The target is a Halobacterial output domain-containing protein from Haloarcula, possibly one domain of a longer chain: MKRPVDPSTPVHIAVKETIAALEDCHPTQLGSLEMVVDGERLDAVLDAPSEELPMLFQYCGYTVSVDDTGTLCVEN

The binder is a nanobody (VHH), numbered straight along the chain shown. The parent at the outset is: QVQLQESGGGLVQAGGSLRLSCAASGNSVSRLAVGWYRQAPGKEREFVAGIFSGGTNYADSVKGRFTISRDNAKNTVYLQMNSLKPEDTAVYYCAALDYDSIFDYWGQGTQVTVSS

Modelled complex:
């Protein structure tokens, strides 16, 4: 699944709400993101140098990536 | 840091009603996704109801009987529990996802006991 991140939405919320929609659940039912990714780095990902992107991590059984165009990709 | 405090638990007869409150501090409830959970003795903690920017969710076992709501002026999320059954007996917890940090927060719980 691919979608752009709304610039007005924190990236960690975009991740949690996207996976919550895929799982048909409430965002608090998901595990803590802090266990798998640095929160400051994740929320600043759209400002990161392009040679450091995409940012990639595993979360809730999904492979999550965010690229330099602000596209969120969630795959299992 | 967000802090959550539940209140409103107690003993109630089957068929009765109770309203739980989850008072938040450290951020506005409009910046939180808030969920209610419950744990009965010997059982796993289970989701009951939640509210967030995308709307509300309910567990099938409470749908039509429980209503979650938010009061921004009081910075509080409520769980209105109607038509209570002995099976609803549990410790009820609120949990929050903070939109302004990646941390999740939990309250200490409030006991609800429904007698037959």
């Amino acid at each position: 699944m691919k979608r752009p991140v709304d610039p007005s939405t924190p990236v960690h919320i975009a991740v949690k709400e996207t996976i919550a929609a895929l799982e048909d659940c409430h965002p608090t039912q998901l595990g803590s993101l802090e266990m798998v990714v640095d929160g400051e780095r994740l929320d600043a990902v759209l400002d990161a140098p392009s040679e450091e992107l995409p940012m990639l991590f595993q979360y809730c059984g999904y492979t999550v990536s965010v690229d330099d165009t602000g596209t969120l990709c969630v795959e299992n | 840091q967000v802090q959550l405090q539940e209140s409103g638990g107690g003993l109630v007869q089957a068929g009765g009603s109770l309203r739980l409150s989850c008072a938040a501090s450290g951020n506005s409830v409009s910046r939180l996704a808030v969920g209610w959970y419950r744990q009965a003795p010997g059982k796993e903690r289970e989701f009951v109801a939640g509210i967030f920017s995308g709307g509300t969710n309910y567990a099938d076992s409470v749908k039509g009987r429980f209503t979650i709501s938010r009061d921004n002026a009081k910075n509080t999320v409520y769980l209105q529990m109607n038509s209570l059954k002995p099976e609803d007996t549990a410790v009820y917890y609120c949990a929050a996802l903070d939109y302004d940090s990646i941390f999740d927060y939990w309250g200490q719980g409030t006991q609800v006991t429904v007698s037959s």

The site on the target is mostly helical, running through H12, I13, K16, E17, A20 and A21, then P27 to Q29, then E34 to D43, with loop residues such as P10, D24, C25 and H26 between. It offers greasy patches, one basic side chain (K16) and several acidic ones. The binder meets it with all three CDR loops and with framework residues Y37 and F47. Every structure and every binding effect described here is a model's prediction, not a laboratory result.

Estimate whether the substitution Y99->L improves, impairs, or maintains binding. Likely impairs. Y99 lies in CDR3, where its backbone hydrogen-bonds to target H12 while its side chain packs on I13 and hydrogen-bonds to E17. With L99 the model finds no placement it can trust, so the new contacts are unknown. A probable reason is that leucine is greasy and cannot hydrogen-bond to E17. The parent is unchanged.

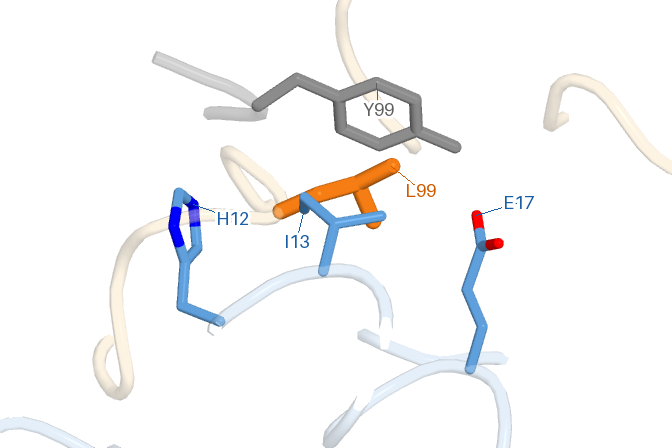
Y99->L, with the variant laid onto the earlier design's pose: old side chain in gray, new one in orange, and target residues H12, I13 and E17 in blue. Only one of the repeated predictions is pictured each time, with dashes for its possible hydrogen bonds; the text counts only contacts that most of the models share.

Does N57->K improve binding to the target? Yes, by prediction. N57, in CDR2, only packs on target H26. K57 still touches H26, adds C25, and forms a salt bridge with D24. The gain plausibly comes from placing a positive charge beside an acidic residue that the asparagine leaves unanswered. This mutant becomes the parent, so K57 is carried forward.

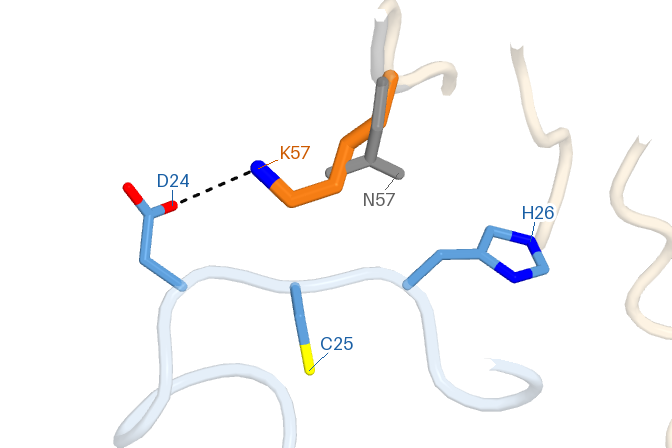
N57->K beside target residues D24, C25 and H26.

Can you tell me, is the G35->L mutant better, worse, or the same as the parent for binding the target? Far worse, the model expects. G35 is in CDR1 and makes only slight contact with target H26 and T28. Leucine there leaves the complex without a dependable predicted pose. Glycine has no side chain, so the likeliest trouble is bulk in a spot with little room. The parent keeps G35.

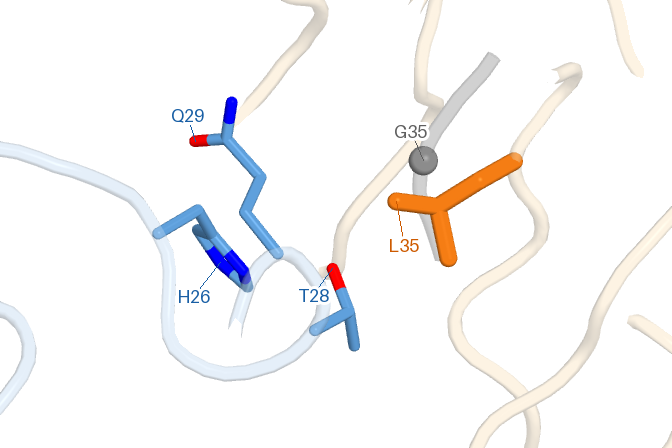
G35->L near target residues H26, T28 and Q29.

Does V34->Y/K57->Y/D98->K strengthen the binding of the binder to the target? No, binding is predicted to get much weaker. In the parent, V34 (CDR1) and D98 (CDR3) hydrogen-bond through their backbones to H26 and H12, and K57 (CDR2) holds its salt bridge with D24. None of the three new side chains can be placed reliably. Losing the lysine's charge opposite D24 may contribute, but three substitutions arrive together and the blame cannot be divided. All three are dropped.

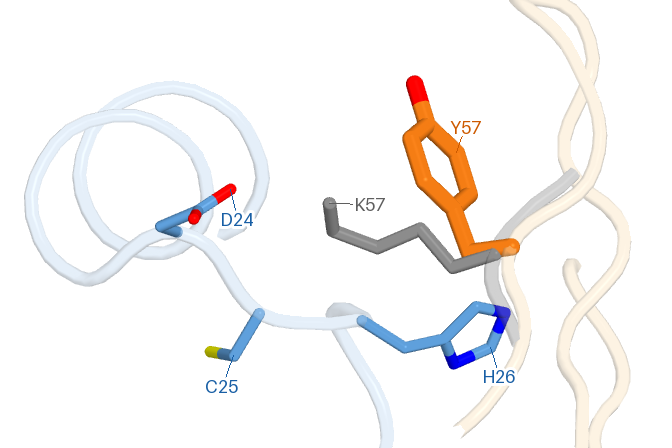
K57->Y from this mutant, laid onto the earlier design's pose, with target residues D24, C25 and H26.

Estimate whether F52->W improves, impairs, or maintains binding. Likely maintains. F52 sits in CDR2 and packs on target H26 and P27, and W52 packs on the same two. K57 also gains a hydrogen bond to the backbone of D24, with no visible benefit overall. One large aromatic ring seems to do the other's job here. The parent stays with F52.

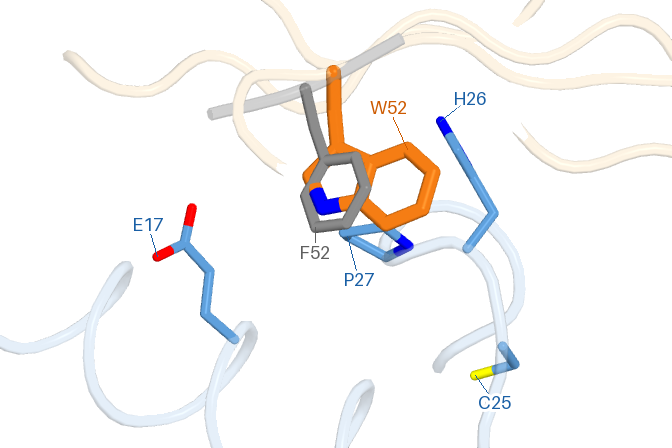
F52->W against target residues E17, C25, H26 and P27.

Does D104->T improve binding to the target? No, the prediction is that it makes binding worse. D104, at the end of CDR3, forms a salt bridge with target K16. T104 has no charge to offer and merely grazes T28 and S32. Nearby, A33 picks up P27 and I102 picks up L42 and L46, while Y37 loses its hydrogen bond to the backbone of T28 and I102 loses G39. The new greasy contacts apparently don't repay the lost charge pair. D104 remains in the parent.

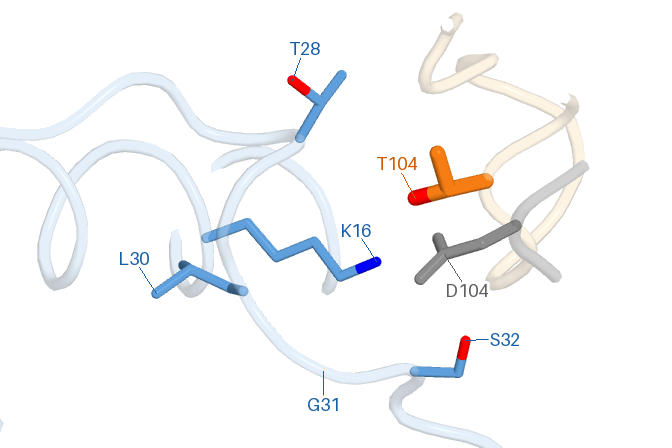
D104->T with target residues K16, T28, L30, G31 and S32.

Is the L97->E mutant better, worse, or the same as the parent for binding the target? Better, according to the model. L97, in CDR3, packs on target I13 and K16. E97 keeps both contacts, reaches P27, and adds a salt bridge with K16. Y99 shifts too, giving up its hydrogen bond to E17 for one to the backbone of S8 and packing on P10. The likely advantage is a negative charge next to the basic K16. E97 joins K57 in the parent.

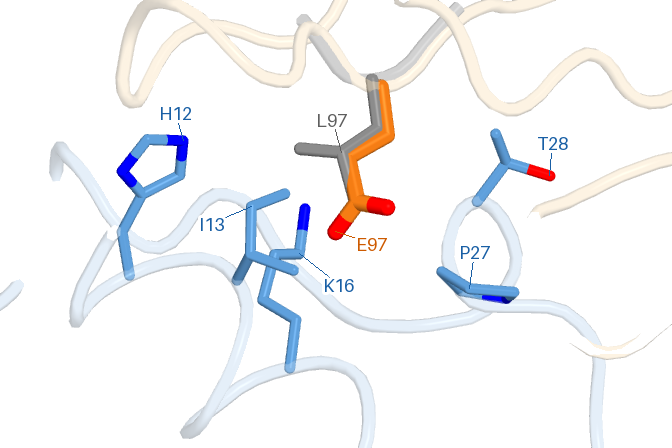
L97->E among target residues H12, I13, K16, P27 and T28.

Does I102->P strengthen the binding of the binder to the target? Yes, it is predicted to strengthen binding. I102, near the tip of CDR3, packs on L33, E34, V37 and G39 of the target. P102 touches only H12 and G39, and Y99 loses its hydrogen bond to the backbone of S8. On contacts alone this looks like a loss, so the contacts don't explain the gain. P102 is carried forward all the same.

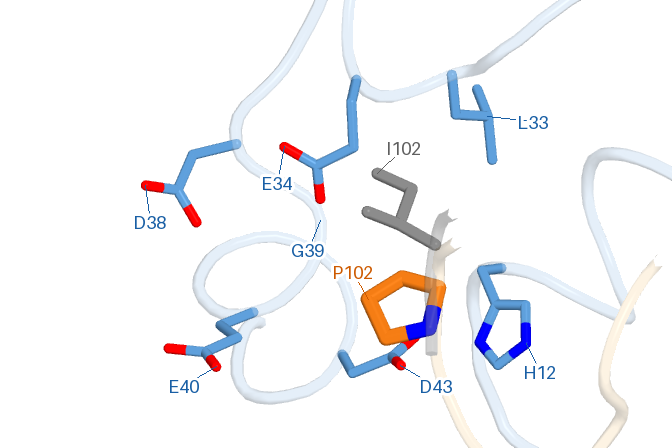
I102->P with target residues H12, L33, E34, D38, G39, E40 and D43.

Estimate whether I51->N/F52->Y/Y99->H improves, impairs, or maintains binding. Likely improves. In CDR2, N51 keeps the backbone hydrogen bond to H26 that I51 makes, and Y52 holds H26 and P27 while also packing on E17 and A20. In CDR3, H99 keeps P10 but loses I13 and the backbone hydrogen bond to H12. E97 drops its packing on K16 and moves close to E17, where two negative charges sit uneasily. The wider reach of Y52 is the clearest gain, though the three changes come together and none can be credited alone. All three enter the parent.

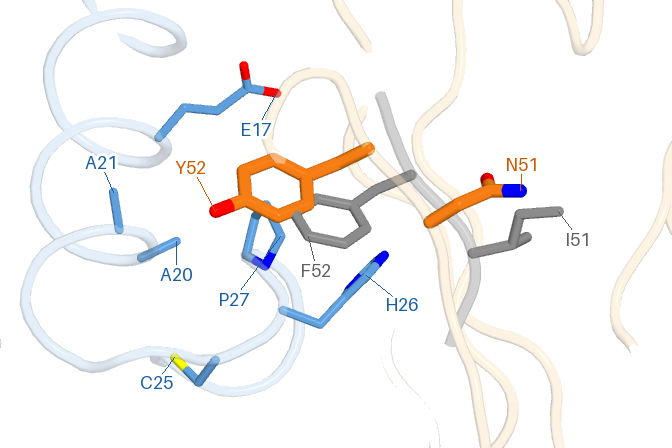
F52->Y and I51->N from this mutant, with target residues E17, A20, A21, C25, H26 and P27.

Does Y52->R/D98->T/P102->F improve binding to the target? No, it is predicted to make binding much worse. The parent's Y52 packs on E17, A20, H26 and P27, D98 hydrogen-bonds through its backbone to H12, and P102 packs on H12 and G39. No reliable position emerges for any of the replacements. Removing the tyrosine ring may hurt, but this mutant cannot separate that from the two CDR3 changes. The parent is kept.

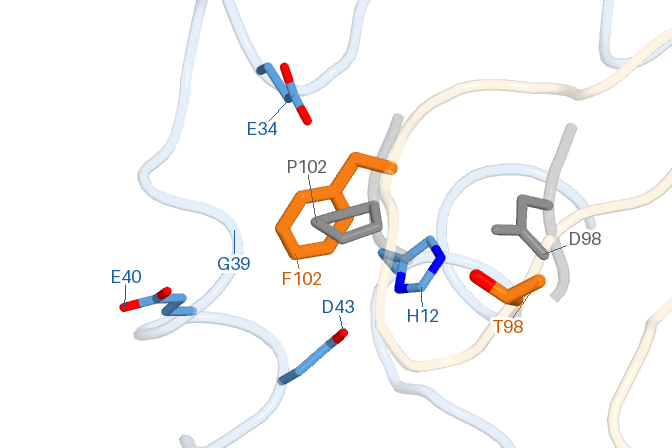
P102->F and D98->T from this mutant, with target residues H12, E34, G39, E40 and D43.

Is the D98->T/S101->I/F103->Y mutant better, worse, or the same as the parent? Far worse, as modelled. All three positions are in CDR3: D98 and S101 hydrogen-bond to H12 through their backbones, and F103 packs on E34. The predicted complex is too uncertain to show what replaces these contacts. Because the H12 bonds come from the backbone, the loss of side chains doesn't directly explain the drop, nor can one substitution be singled out. None is kept.

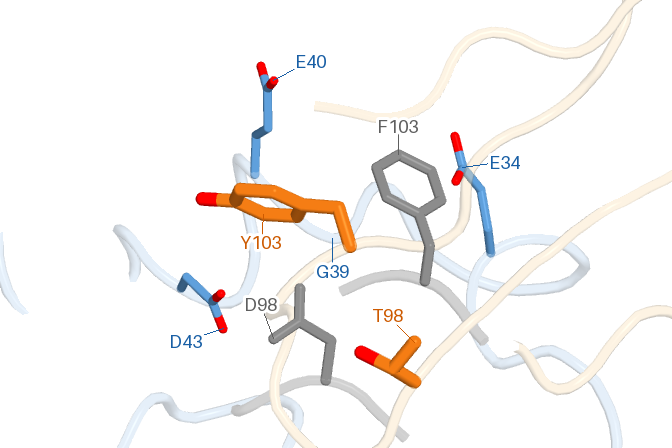
F103->Y and D98->T from this mutant, with target residues E34, G39, E40 and D43.

Does D104->E strengthen the binding of the binder to the target? No, binding is expected to get weaker. The charge is the same, yet the salt bridge between D104 and target K16 disappears, and E104 only brushes K16, T28, G31 and S32. E97 moves back onto K16 and away from E17 and P27, which eases the clash of like charges without rescuing the mutant. Glutamate is longer than aspartate, and that extra length probably fits poorly here. D104 stays.

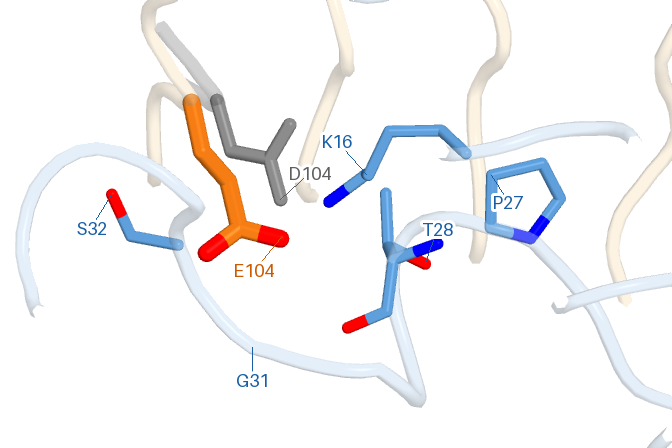
D104->E near target residues K16, P27, T28, G31 and S32.

Estimate whether Y52->R improves, impairs, or maintains binding. Likely impairs, and heavily. Y52 covers target E17, A20, H26 and P27 from CDR2. R52 alone is enough to leave the model without a credible pose. E17 might seem to invite a positive charge, but arginine lacks the aromatic ring that packs across this mostly uncharged patch, which may be what counts. The parent retains Y52.

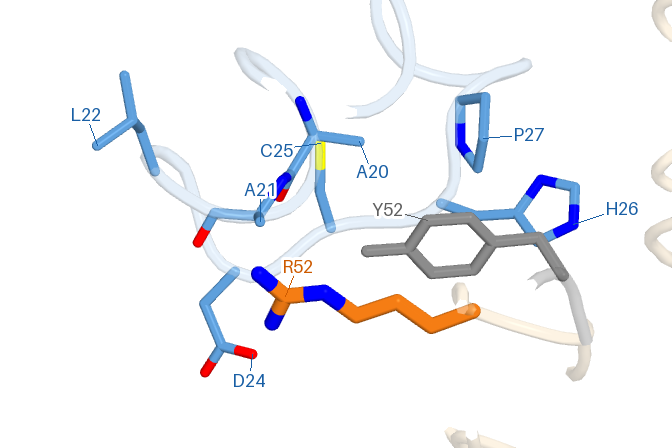
Y52->R, laid onto the earlier design's pose, with target residues A20, A21, L22, D24, C25, H26 and P27.

Does Y52->T improve binding to the target? No, the model predicts much worse binding. The same four target contacts are at stake, and again the replacement cannot be positioned with confidence. Threonine is small and has no ring, so it probably leaves much of the patch uncovered. Y52 is kept.

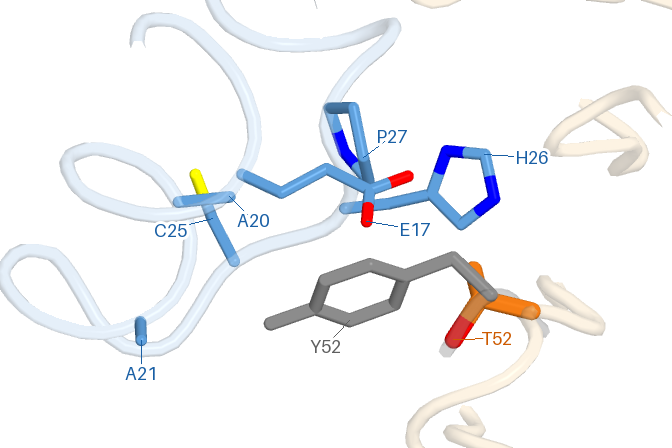
Y52->T, laid onto the earlier design's pose, with target residues E17, A20, A21, C25, H26 and P27.

Is the Y52->L mutant better, worse, or the same as the parent for binding the target? Worse, by prediction. L52 has only a faint touch on H26, where Y52 packs on E17, A20, H26 and P27. K57 also loses its packing on D24, and E97 its packing on E17. Leucine is greasy but smaller than tyrosine and not aromatic, so grease alone seems insufficient. The parent does not change.

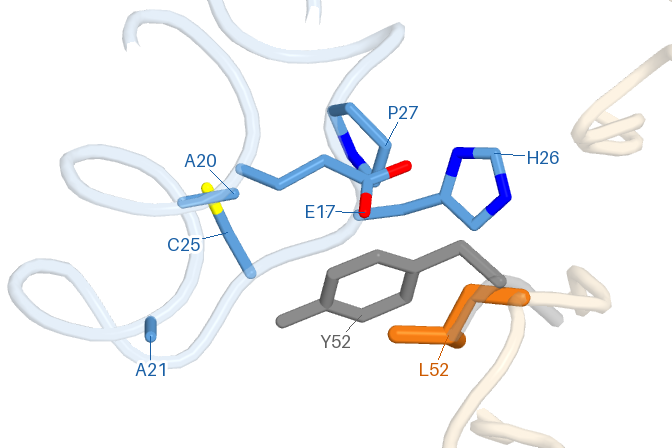
Y52->L with target residues E17, A20, A21, C25, H26 and P27.

Does P102->N strengthen the binding of the binder to the target? No, binding is predicted to become much weaker. P102 packs on H12 and G39. N102 keeps H12, gives up G39, and gains L33, E34 and a hydrogen bond to the backbone of V37. That is a longer list of contacts with a far poorer outcome, so the contacts don't account for it. P102 stays.

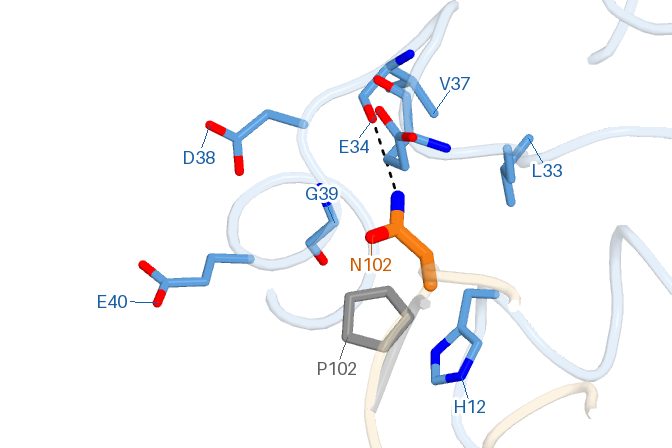
P102->N among target residues H12, L33, E34, V37, D38, G39 and E40.

The best design overall is therefore the parent carrying I51->N, F52->Y, N57->K, L97->E, Y99->H and I102->P, and it is predicted to bind far better than the starting nanobody: QVQLQESGGGLVQAGGSLRLSCAASGNSVSRLAVGWYRQAPGKEREFVAGNYSGGTKYADSVKGRFTISRDNAKNTVYLQMNSLKPEDTAVYYCAAEDHDSPFDYWGQGTQVTVSS

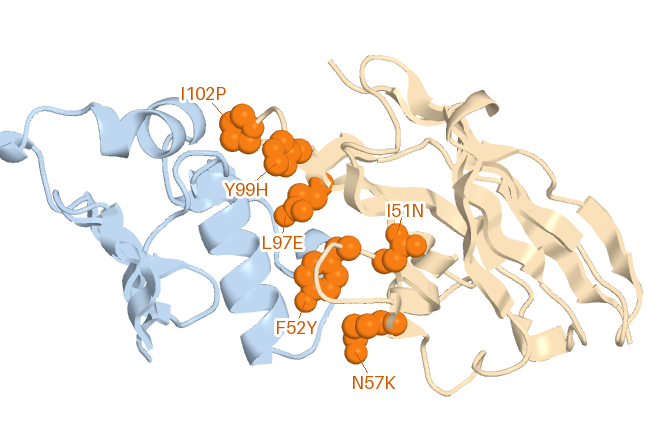
The whole final complex, target in pale blue and binder in pale orange, with the side chains that differ from the start shown as orange spheres.

What does this target want from a binder? The predictions favor matching its charges. Position 57 suits a lysine facing D24, and position 104 suits an aspartate facing K16; there, both an uncharged threonine and a longer glutamate do worse. Glutamate at 97 helps when introduced beside K16, although in the final model it lies near E17, an arrangement that may leave room for improvement.

Position 52 wants a large aromatic side chain over H26 and P27. Phenylalanine and tryptophan look equivalent in the earlier parent, and tyrosine in the final one outdoes arginine, threonine and leucine. Position 99 does poorly with leucine, whereas histidine is accepted as part of a winning trio, so its own effect is unsettled, as is that of N51.

Position 102 favors proline over isoleucine and asparagine, for reasons the contacts don't reveal. Position 35 is best left as glycine, since leucine's bulk is costly. D98 is best left alone too, with some doubt, because it was changed only alongside other residues. The backbone hydrogen bonds to H12 and H26 recur throughout, which makes loop shape worth protecting. Above all, a longer list of contacts does not guarantee a better predicted binder.